Side-chain requirements of an antibody Fv directed at a manganese transport regulator

The site examined on the manganese transport regulator posed a problem of mixed chemistry. Its helices carried valine, leucine and phenylalanine side chains, close to loops bearing both acidic and basic residues. Covering nonpolar surface is generally favorable, but stripping water from neighboring charges is costly unless they find new partners. All effects on binding described here, like the structures behind them, came from computational prediction and were not measured in a laboratory.

Target sequence: MRTLRSKTVAVSATKEDYVRAIYLLQNSPKGATVTDIALRLGLRKSTVSERIKELVKDGLVTADPYADISLTKEGVFLGEKMTYKHRIIEVFLNDVLKVPKNKIHEEAERLEHAVSDDVIKRLAKFLEHPTSDPHGSDIPKIKKWN

Starting antibody Fv: VH: QVQLQESGPGLVKPSETLSLTCTVSGFDIALLEWHWVRQAPGKGLEWLGVINVNRKTNYNTPFTSRLTISVDTSKNQFSLKLSSVTAADTAVYYCARSWTGPFSHWGQGTLVTVSS VL: EIVLTQSPDFQSVTPKEKVTITCRASQSVGKRLHWYQQKPDQSPKLLIKHASSLMSGIPSRFSGSGSGTDFTLTINSLEAEDAATYYCQQSDEYPWTFGQGTKLEIK

The two are predicted to dock like this:
Amino acid sequence: MRTLRSKTVAVSATKEDYVRAIYLLQNSPKGATVTDIALRLGLRKSTVSERIKELVKDGLVTADPYADISLTKEGVFLGEKMTYKHRIIEVFLNDVLKVPKNKIHEEAERLEHAVSDDVIKRLAKFLEHPTSDPHGSDIPKIKKWN
Amino acid sequence: QVQLQESGPGLVKPSETLSLTCTVSGFDIALLEWHWVRQAPGKGLEWLGVINVNRKTNYNTPFTSRLTISVDTSKNQFSLKLSSVTAADTAVYYCARSWTGPFSHWGQGTLVTVSS
Amino acid sequence: EIVLTQSPDFQSVTPKEKVTITCRASQSVGKRLHWYQQKPDQSPKLLIKHASSLMSGIPSRFSGSGSGTDFTLTINSLEAEDAATYYCQQSDEYPWTFGQGTKLEIK
Repeated sequence: MRTLRSKTVAVSATKEDYVRAIYLLQNSPKGATVTDIALRLGLRKSTVSERIKELVKDGLVTADPYADISLTKEGVFLGEKMTYKHRIIEVFLNDVLKVPKNKIHEEAERLEHAVSDDVIKRLAKFLEHPTSDPHGSDIPKIKKWN
Repeated sequence: QVQLQESGPGLVKPSETLSLTCTVSGFDIALLEWHWVRQAPGKGLEWLGVINVNRKTNYNTPFTSRLTISVDTSKNQFSLKLSSVTAADTAVYYCARSWTGPFSHWGQGTLVTVSS
Repeated sequence: EIVLTQSPDFQSVTPKEKVTITCRASQSVGKRLHWYQQKPDQSPKLLIKHASSLMSGIPSRFSGSGSGTDFTLTINSLEAEDAATYYCQQSDEYPWTFGQGTKLEIK
């Protein structure tokens, strides 16, 4: 059975994009705010606020009126996995396909949602388990894929 | 278990073409990236060029007009031709394999002397 | 072209000492910097890939660090068999380049 993404992709970010954005922003001095998530994703604050409510219901995010937006344990695992996929794909694009460094981020964002856990593990093995992306950022270690 | 071995003449006359072959065993040469590196006596390592899995080449700038790297998949070999040699081309020539940057496997090297 | 400058060019060392070799790139190479050991009349041997990843079979006294333009190879307790010439190499941009080498000898 094939699984296909919605054809309305050009106007919205996936839940995975939100989780990855929060994962990366939570290490900033301010933490993850609706404003910074909206800026990162190129979305309106109101759109982001509505999606955050969905992510809370999904058990991926916690949002407290008096605290920053943060990831649950399940959200952190997804965020680490998406960051891993993104950076492994960047290594493939740059080292193997010779895509210029200034273009690999955008292409990796397009590909990361479509690549299964099994395929990304095989790709990582094929690349001999890189520990950094082409820009020098660390590739997270994934302890459990379950 | 992967082994690379250079072969070819050890003596080449000036102005002629230096020709070397690297024979690969234990791995399919159609995969990964294959390089030539040389080292003049008493000097450092100098990267000459690469042929990648798509048979595209990239050569070090001083050699772009004189160097040809090619692959023969039926023999599991890749080769180097360096035309119009001078005494400055006297060196130990290594073939090497890379993947994602570093040279993980090297041949043992062959000395080529350019002399009358 | 990315120039890699090693320091020192030569060092005579006593066994058991800590040895540090540096490699400076003329522009950032991220972590695409690799270290090789070459003994007389032998092929180079890959020690460390991607700045800090120790190759299988290489003694744990070898380590690497750095990112961008400044890289270090460290031998924590030098053994007699470590007398060799050491090279750094970048794979960030063609043409790929090597440092000029650092020769270590035993006193």

Residues were numbered sequentially along each chain, without an antibody numbering scheme, and the antibody's residues are marked heavy or light. In the starting model, heavy W99 lay against target V96, F126, L127 and E128, with heavy T100 also resting on target L127. Salt bridges joined heavy E33 to target K98, light K31 to target D138, light R32 to target D95, light K49 to target E128, and light D92 to target K101. Each step was made on the working design, the highest-ranked variant up to that point, and compared with it.

Step 1, heavy N54F in CDR-H2, was predicted to strengthen binding. The asparagine had made no lasting contact with the target, whereas the phenylalanine packed against target L97, a helical residue. Heavy T100 also gained a contact with target D95. An aromatic ring is well suited to covering a leucine, which probably accounted for the benefit. The mutation entered the working design.

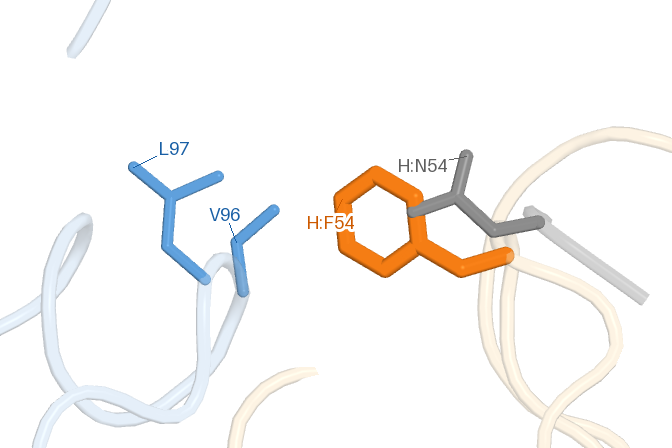
Heavy N54F is shown with the old side chain in gray, the new one in orange, and target V96 and L97 in blue. Here and below, any dashes link polar atoms that lie close in one sampled model; the text counts only contacts that most of the models share.

Step 2 combined heavy R97K + light Y94F, in CDR-H3 and CDR-L3, and ranked far lower. Light Y94 had formed a hydrogen bond to target K98, while heavy R97 had no consistent target partner. The variant could not be placed reliably on the target. Loss of the tyrosine hydroxyl may have mattered, as may a change in how the arginine supported its own loop, but the two could not be separated. Neither mutation was kept.

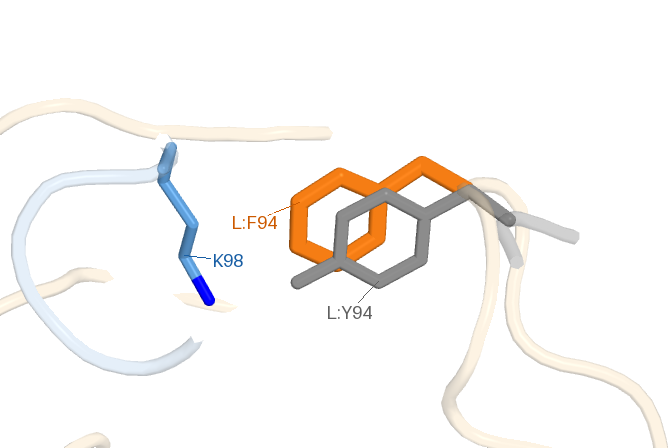
Light Y94F is shown beside target K98.

In step 3, heavy V53I + light H50G, in CDR-H2 and CDR-L2, was predicted to be advantageous. The longer isoleucine just reached target V96, where the valine had made no regular contact, and the glycine gave up the histidine's glancing contact with target S132. Such small changes did not clearly explain the gain, and neither mutation could be credited alone. Both were carried forward.

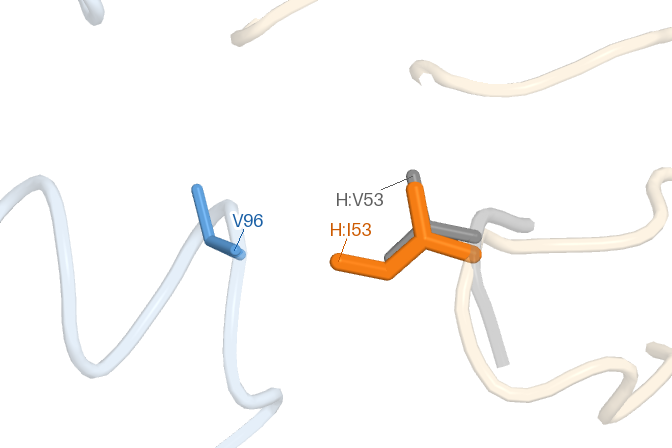
Heavy V53I is shown near target V96.

Step 4, light K31F in CDR-L1, was predicted to weaken binding greatly. The lysine had lain against target S132 and paired with target D138, both loop residues. Phenylalanine offers no charge to an aspartate, so the missing salt bridge was a likely cause, although the variant's binding geometry was too uncertain to confirm it. The lysine stayed.

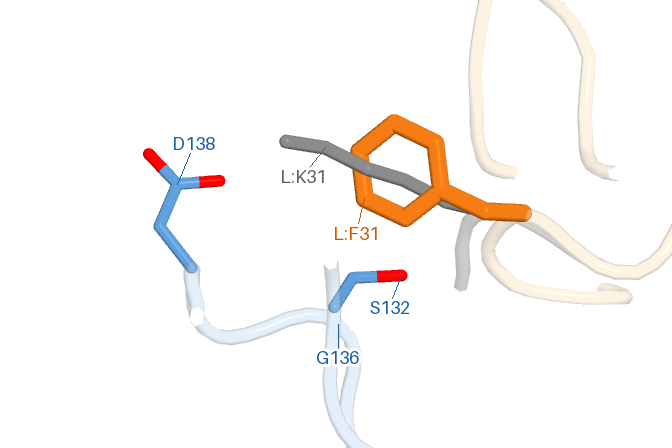
Light K31F is shown with target S132, G136 and D138.

Step 5 introduced heavy W99Y + light R32M, in CDR-H3 and CDR-L1, a pair predicted to be severely damaging. Besides its broad packing, the tryptophan had donated a hydrogen bond to the backbone of target F126. The arginine had combined its salt bridge to target D95 with a hydrogen bond to target N94 and packing against target P134. No dependable complex emerged for the variant. Tyrosine covers less surface than tryptophan and methionine lacks a charge, so either could have been responsible, and both were set aside.

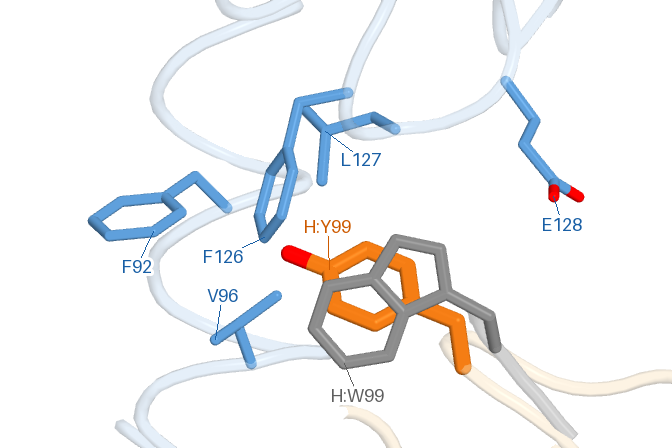
Heavy W99Y is shown with the variant overlaid on the earlier design's pose, among target F92, V96, F126, L127 and E128.

With heavy T100K in CDR-H3, step 6 ranked far below the working design. The compact threonine had fitted against target D95 and L127. A lysine might have been expected to pair with that aspartate, yet the model found no convincing way to seat the variant. The long, charged side chain may have been hard to accommodate against the helices. Threonine was retained.

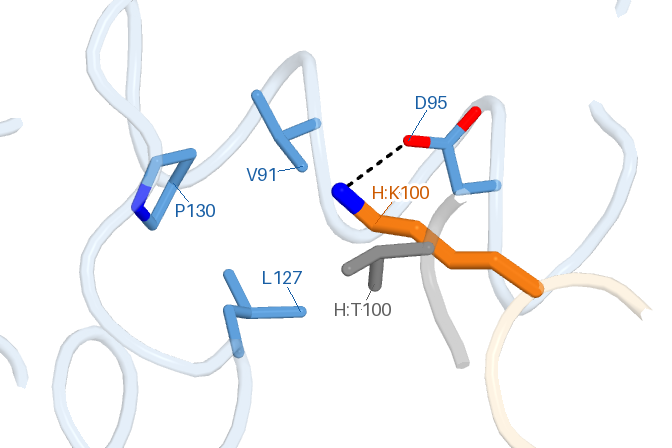
Heavy T100K is shown with target V91, D95, L127 and P130.

Step 7, light R32Y in CDR-L1, was predicted to weaken binding sharply. The arginine had sat close to the like charge of target K101, a repulsion that a neutral tyrosine would remove. However, tyrosine could not replace the salt bridge to target D95, and its own contacts remained unresolved. The arginine's favorable interactions apparently outweighed the repulsion, and the mutation was dropped.

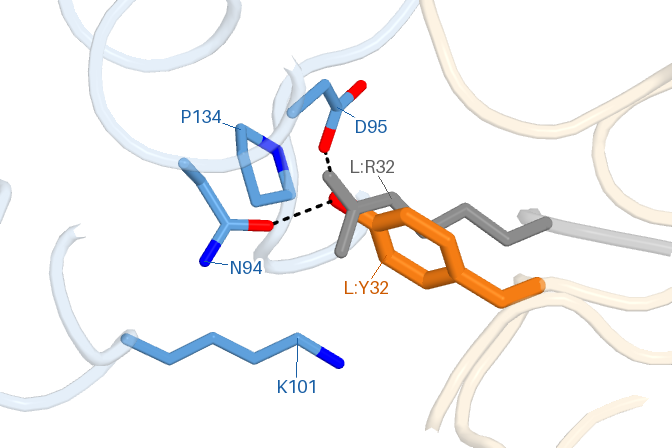
Light R32Y is shown among target N94, D95, K101 and P134.

Light G30A in CDR-L1, tested in step 8, ranked higher. The glycine had only grazed target H135 and G136, whereas the alanine settled against target H135. The added methyl group plausibly filled a small gap beside this target loop, and it may also have reduced the flexibility of the antibody backbone. Alanine became part of the working design.

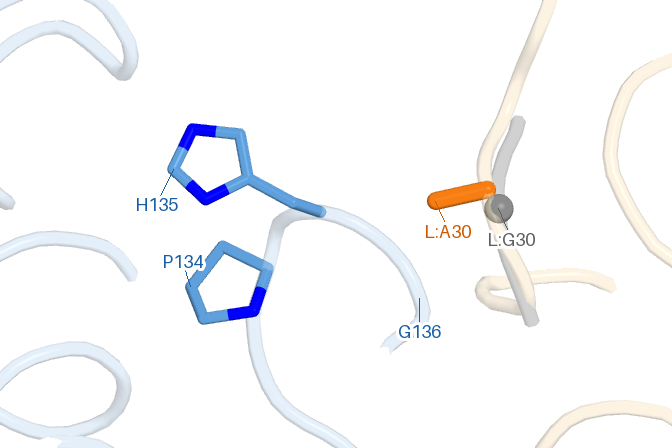
Light G30A is shown beside target P134, H135 and G136.

Step 9, light R32N in CDR-L1, was predicted to be highly damaging. The arginine's contacts with target N94, D95 and P134 gave way to a poorly defined complex. Asparagine can form hydrogen bonds, but it is short and neutral. Taken with the tyrosine result, this suggested that polarity alone was insufficient and that the position needed a positive charge on a long side chain. The working design was unchanged.

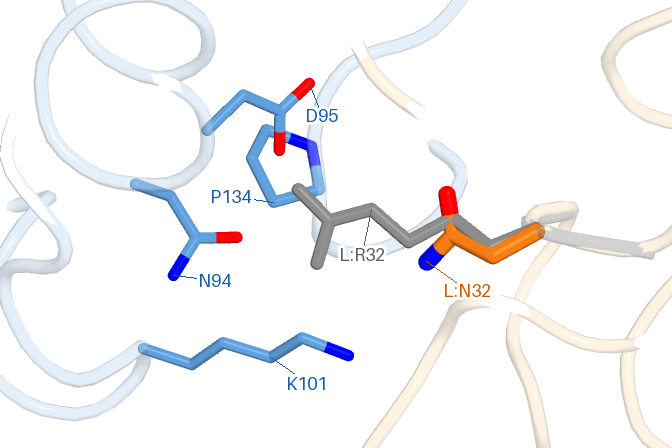
Light R32N is shown among target N94, D95, K101 and P134.

In step 10, light A30I + light R32W, both in CDR-L1, ranked much lower. The alanine had packed against target H135 and the arginine had paired with target D95, but no trustworthy arrangement was obtained for their bulkier replacements. Losing the arginine could have been enough, given the single mutations at that position, so the effect of isoleucine remained unknown. Neither change was adopted.

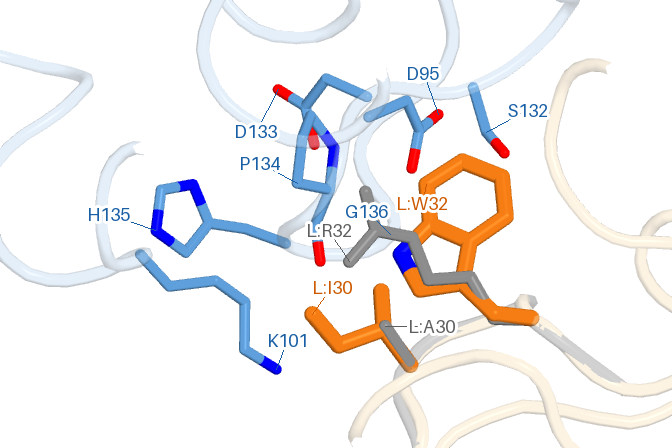
Light A30I + light R32W is shown with the variant overlaid on the earlier design's pose, near target D95, K101 and S132 through G136.

Step 11 paired light K31G + light Y94I, in CDR-L1 and CDR-L3, and was predicted to weaken binding substantially. By then light K31 lay against target S132 and G136 while bridging to target D138, and light Y94 only brushed target K98. The variant's position on the target was uncertain. Removal of the lysine side chain seemed the likelier cause, although a contribution from the lost tyrosine could not be excluded. Both mutations were discarded.

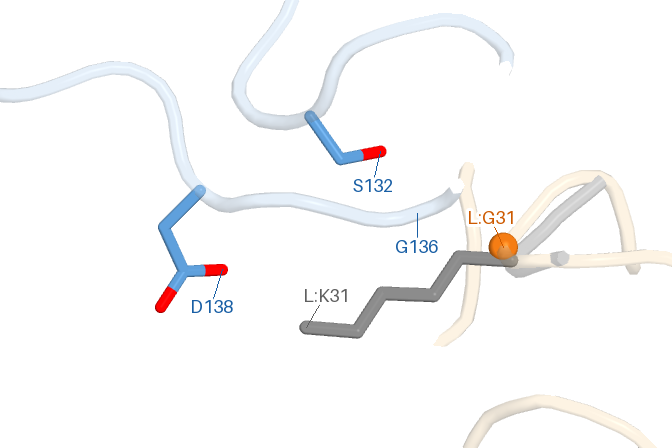
Light K31G is shown with target S132, G136 and D138.

Heavy F54Y in CDR-H2, the mutation of step 12, ranked far lower. Tyrosine packed against target L97 just as phenylalanine had, so the contacts did not explain the difference. One possibility was that the added hydroxyl lost its surrounding water without gaining a hydrogen-bond partner, which would fit the preference for phenylalanine over polar asparagine as well. Phenylalanine remained in place.

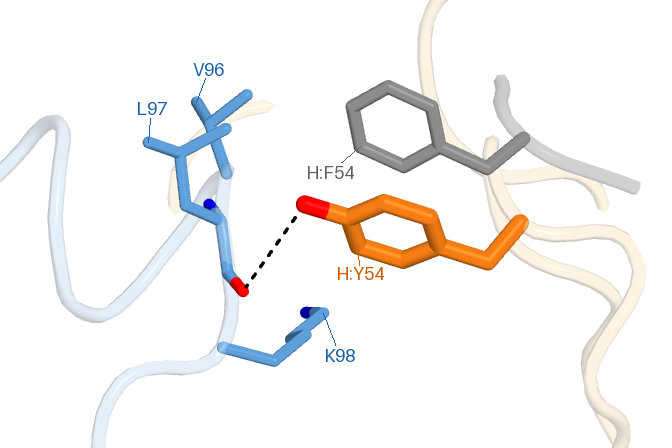
Heavy F54Y is shown beside target V96, L97 and K98.

Step 13, heavy I53P in CDR-H2, was predicted to be strongly damaging. The isoleucine's marginal contact with target V96 disappeared, and proline formed no stable one in its place. That loss seemed too small for so large an effect. Proline restricts the backbone and lacks an amide hydrogen, so it may have distorted the loop that presented heavy F54. Isoleucine was kept.

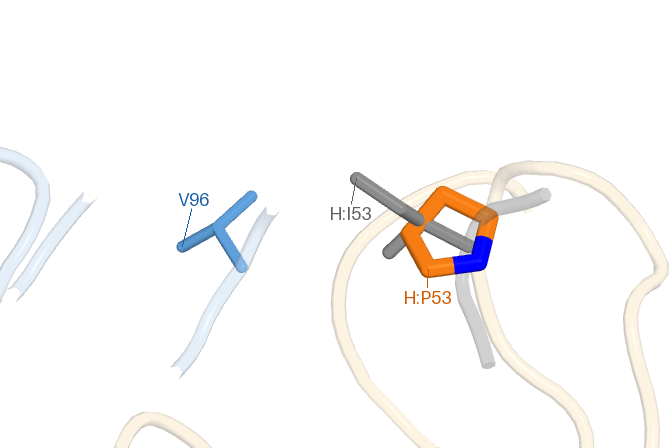
Heavy I53P is shown near target V96.

In step 14, light K31N in CDR-L1 was predicted to weaken binding markedly. The lysine had engaged target S132, G136 and D138, whereas no contacts could be assigned with confidence to the asparagine. Aromatic, minimal and polar replacements had now all ranked far lower, the glycine as part of a pair. All lacked a positive charge, which pointed to the salt bridge with target D138. The mutation was not carried forward.

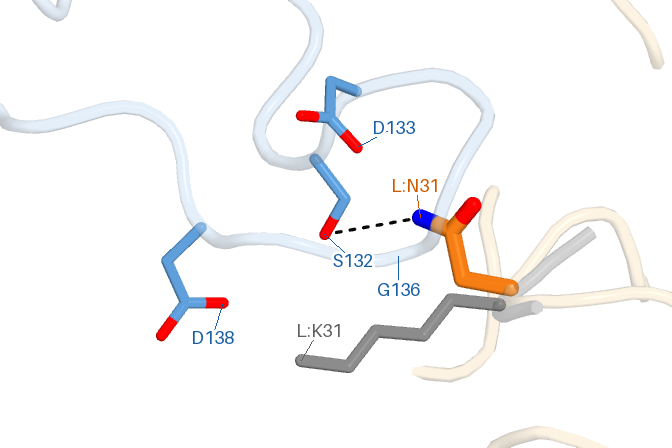
Light K31N is shown with target S132, D133, G136 and D138.

Step 15 applied heavy T100K in CDR-H3 to the working design that now contained light A30, and it again ranked far lower. Here the threonine had both packed against target D95 and L127 and formed a hydrogen bond to the backbone of target L127. The lysine variant once more lacked a well-defined binding mode. This supported the inference that a short, hydroxyl-bearing side chain suited the space, and threonine stayed.

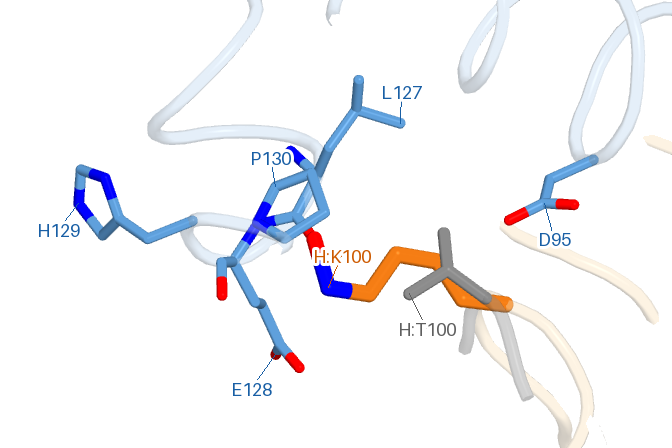
Heavy T100K is shown with target D95, L127, E128, H129 and P130.

Step 16, heavy L32Y in CDR-H1, was predicted to be advantageous. The leucine had no persistent target contact, and the tyrosine itself only skimmed target E128. Elsewhere, however, heavy R97 gained a salt bridge to target E128, light K49 gained a hydrogen bond to that residue's backbone, and heavy T100 came to rest against target V91. The benefit was therefore probably indirect, with the ring helping to position neighboring side chains. The mutation was retained.

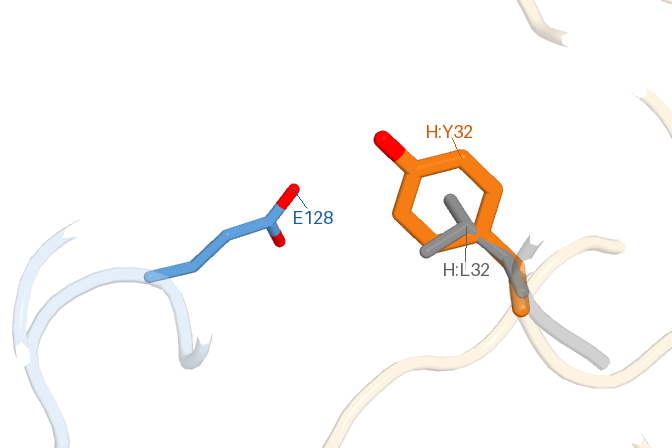
Heavy L32Y is shown beside target E128.

The best design overall carried heavy L32Y + V53I + N54F and light G30A + H50G. It ranked far higher than the starting Fv, and its interface was predicted with confidence.

Final sequence: VH: QVQLQESGPGLVKPSETLSLTCTVSGFDIALYEWHWVRQAPGKGLEWLGVINIFRKTNYNTPFTSRLTISVDTSKNQFSLKLSSVTAADTAVYYCARSWTGPFSHWGQGTLVTVSS VL: EIVLTQSPDFQSVTPKEKVTITCRASQSVAKRLHWYQQKPDQSPKLLIKGASSLMSGIPSRFSGSGSGTDFTLTINSLEAEDAATYYCQQSDEYPWTFGQGTKLEIK

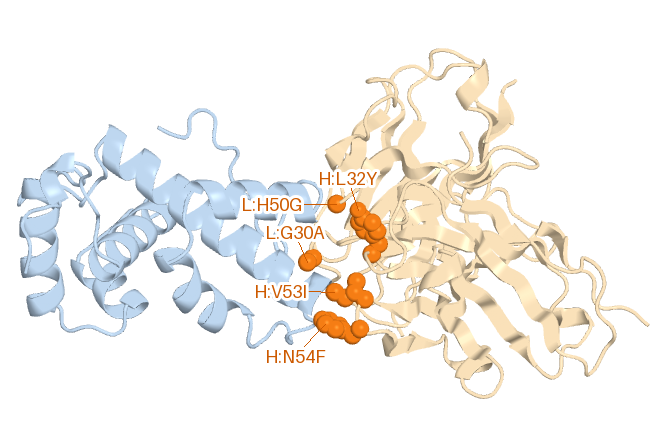
The whole final complex is shown with the target in pale blue, the antibody in pale orange, and the side chains that differ from the start as orange spheres.

Taken together, the predictions favored nonpolar packing on the target's helices, supported by complementary charges. On the heavy chain, this meant a phenylalanine at position 54 against target L97 and a compact threonine at position 100 against target V91, D95 and L127. Heavy W99 spread its large ring across target V96, F126, L127 and E128, although it was never varied alone. On the light chain, the clearest preferences were for long, positive side chains, with light K31 facing target D138 and light R32 facing target D95, next to a small alanine at light position 30 against target H135.

The favored model also paired heavy E33 with target K98, light D92 with target K101, and heavy R97 with target E128, the last appearing once tyrosine occupied heavy position 32. Hydrogen bonds ran from light K49, a framework residue, to the backbone of target E128, and from light S53 to target T131. The predictions argued against removing the charge at light position 31 or 32, placing lysine at heavy position 100, adding a hydroxyl to the ring at heavy position 54, or introducing proline at heavy position 53.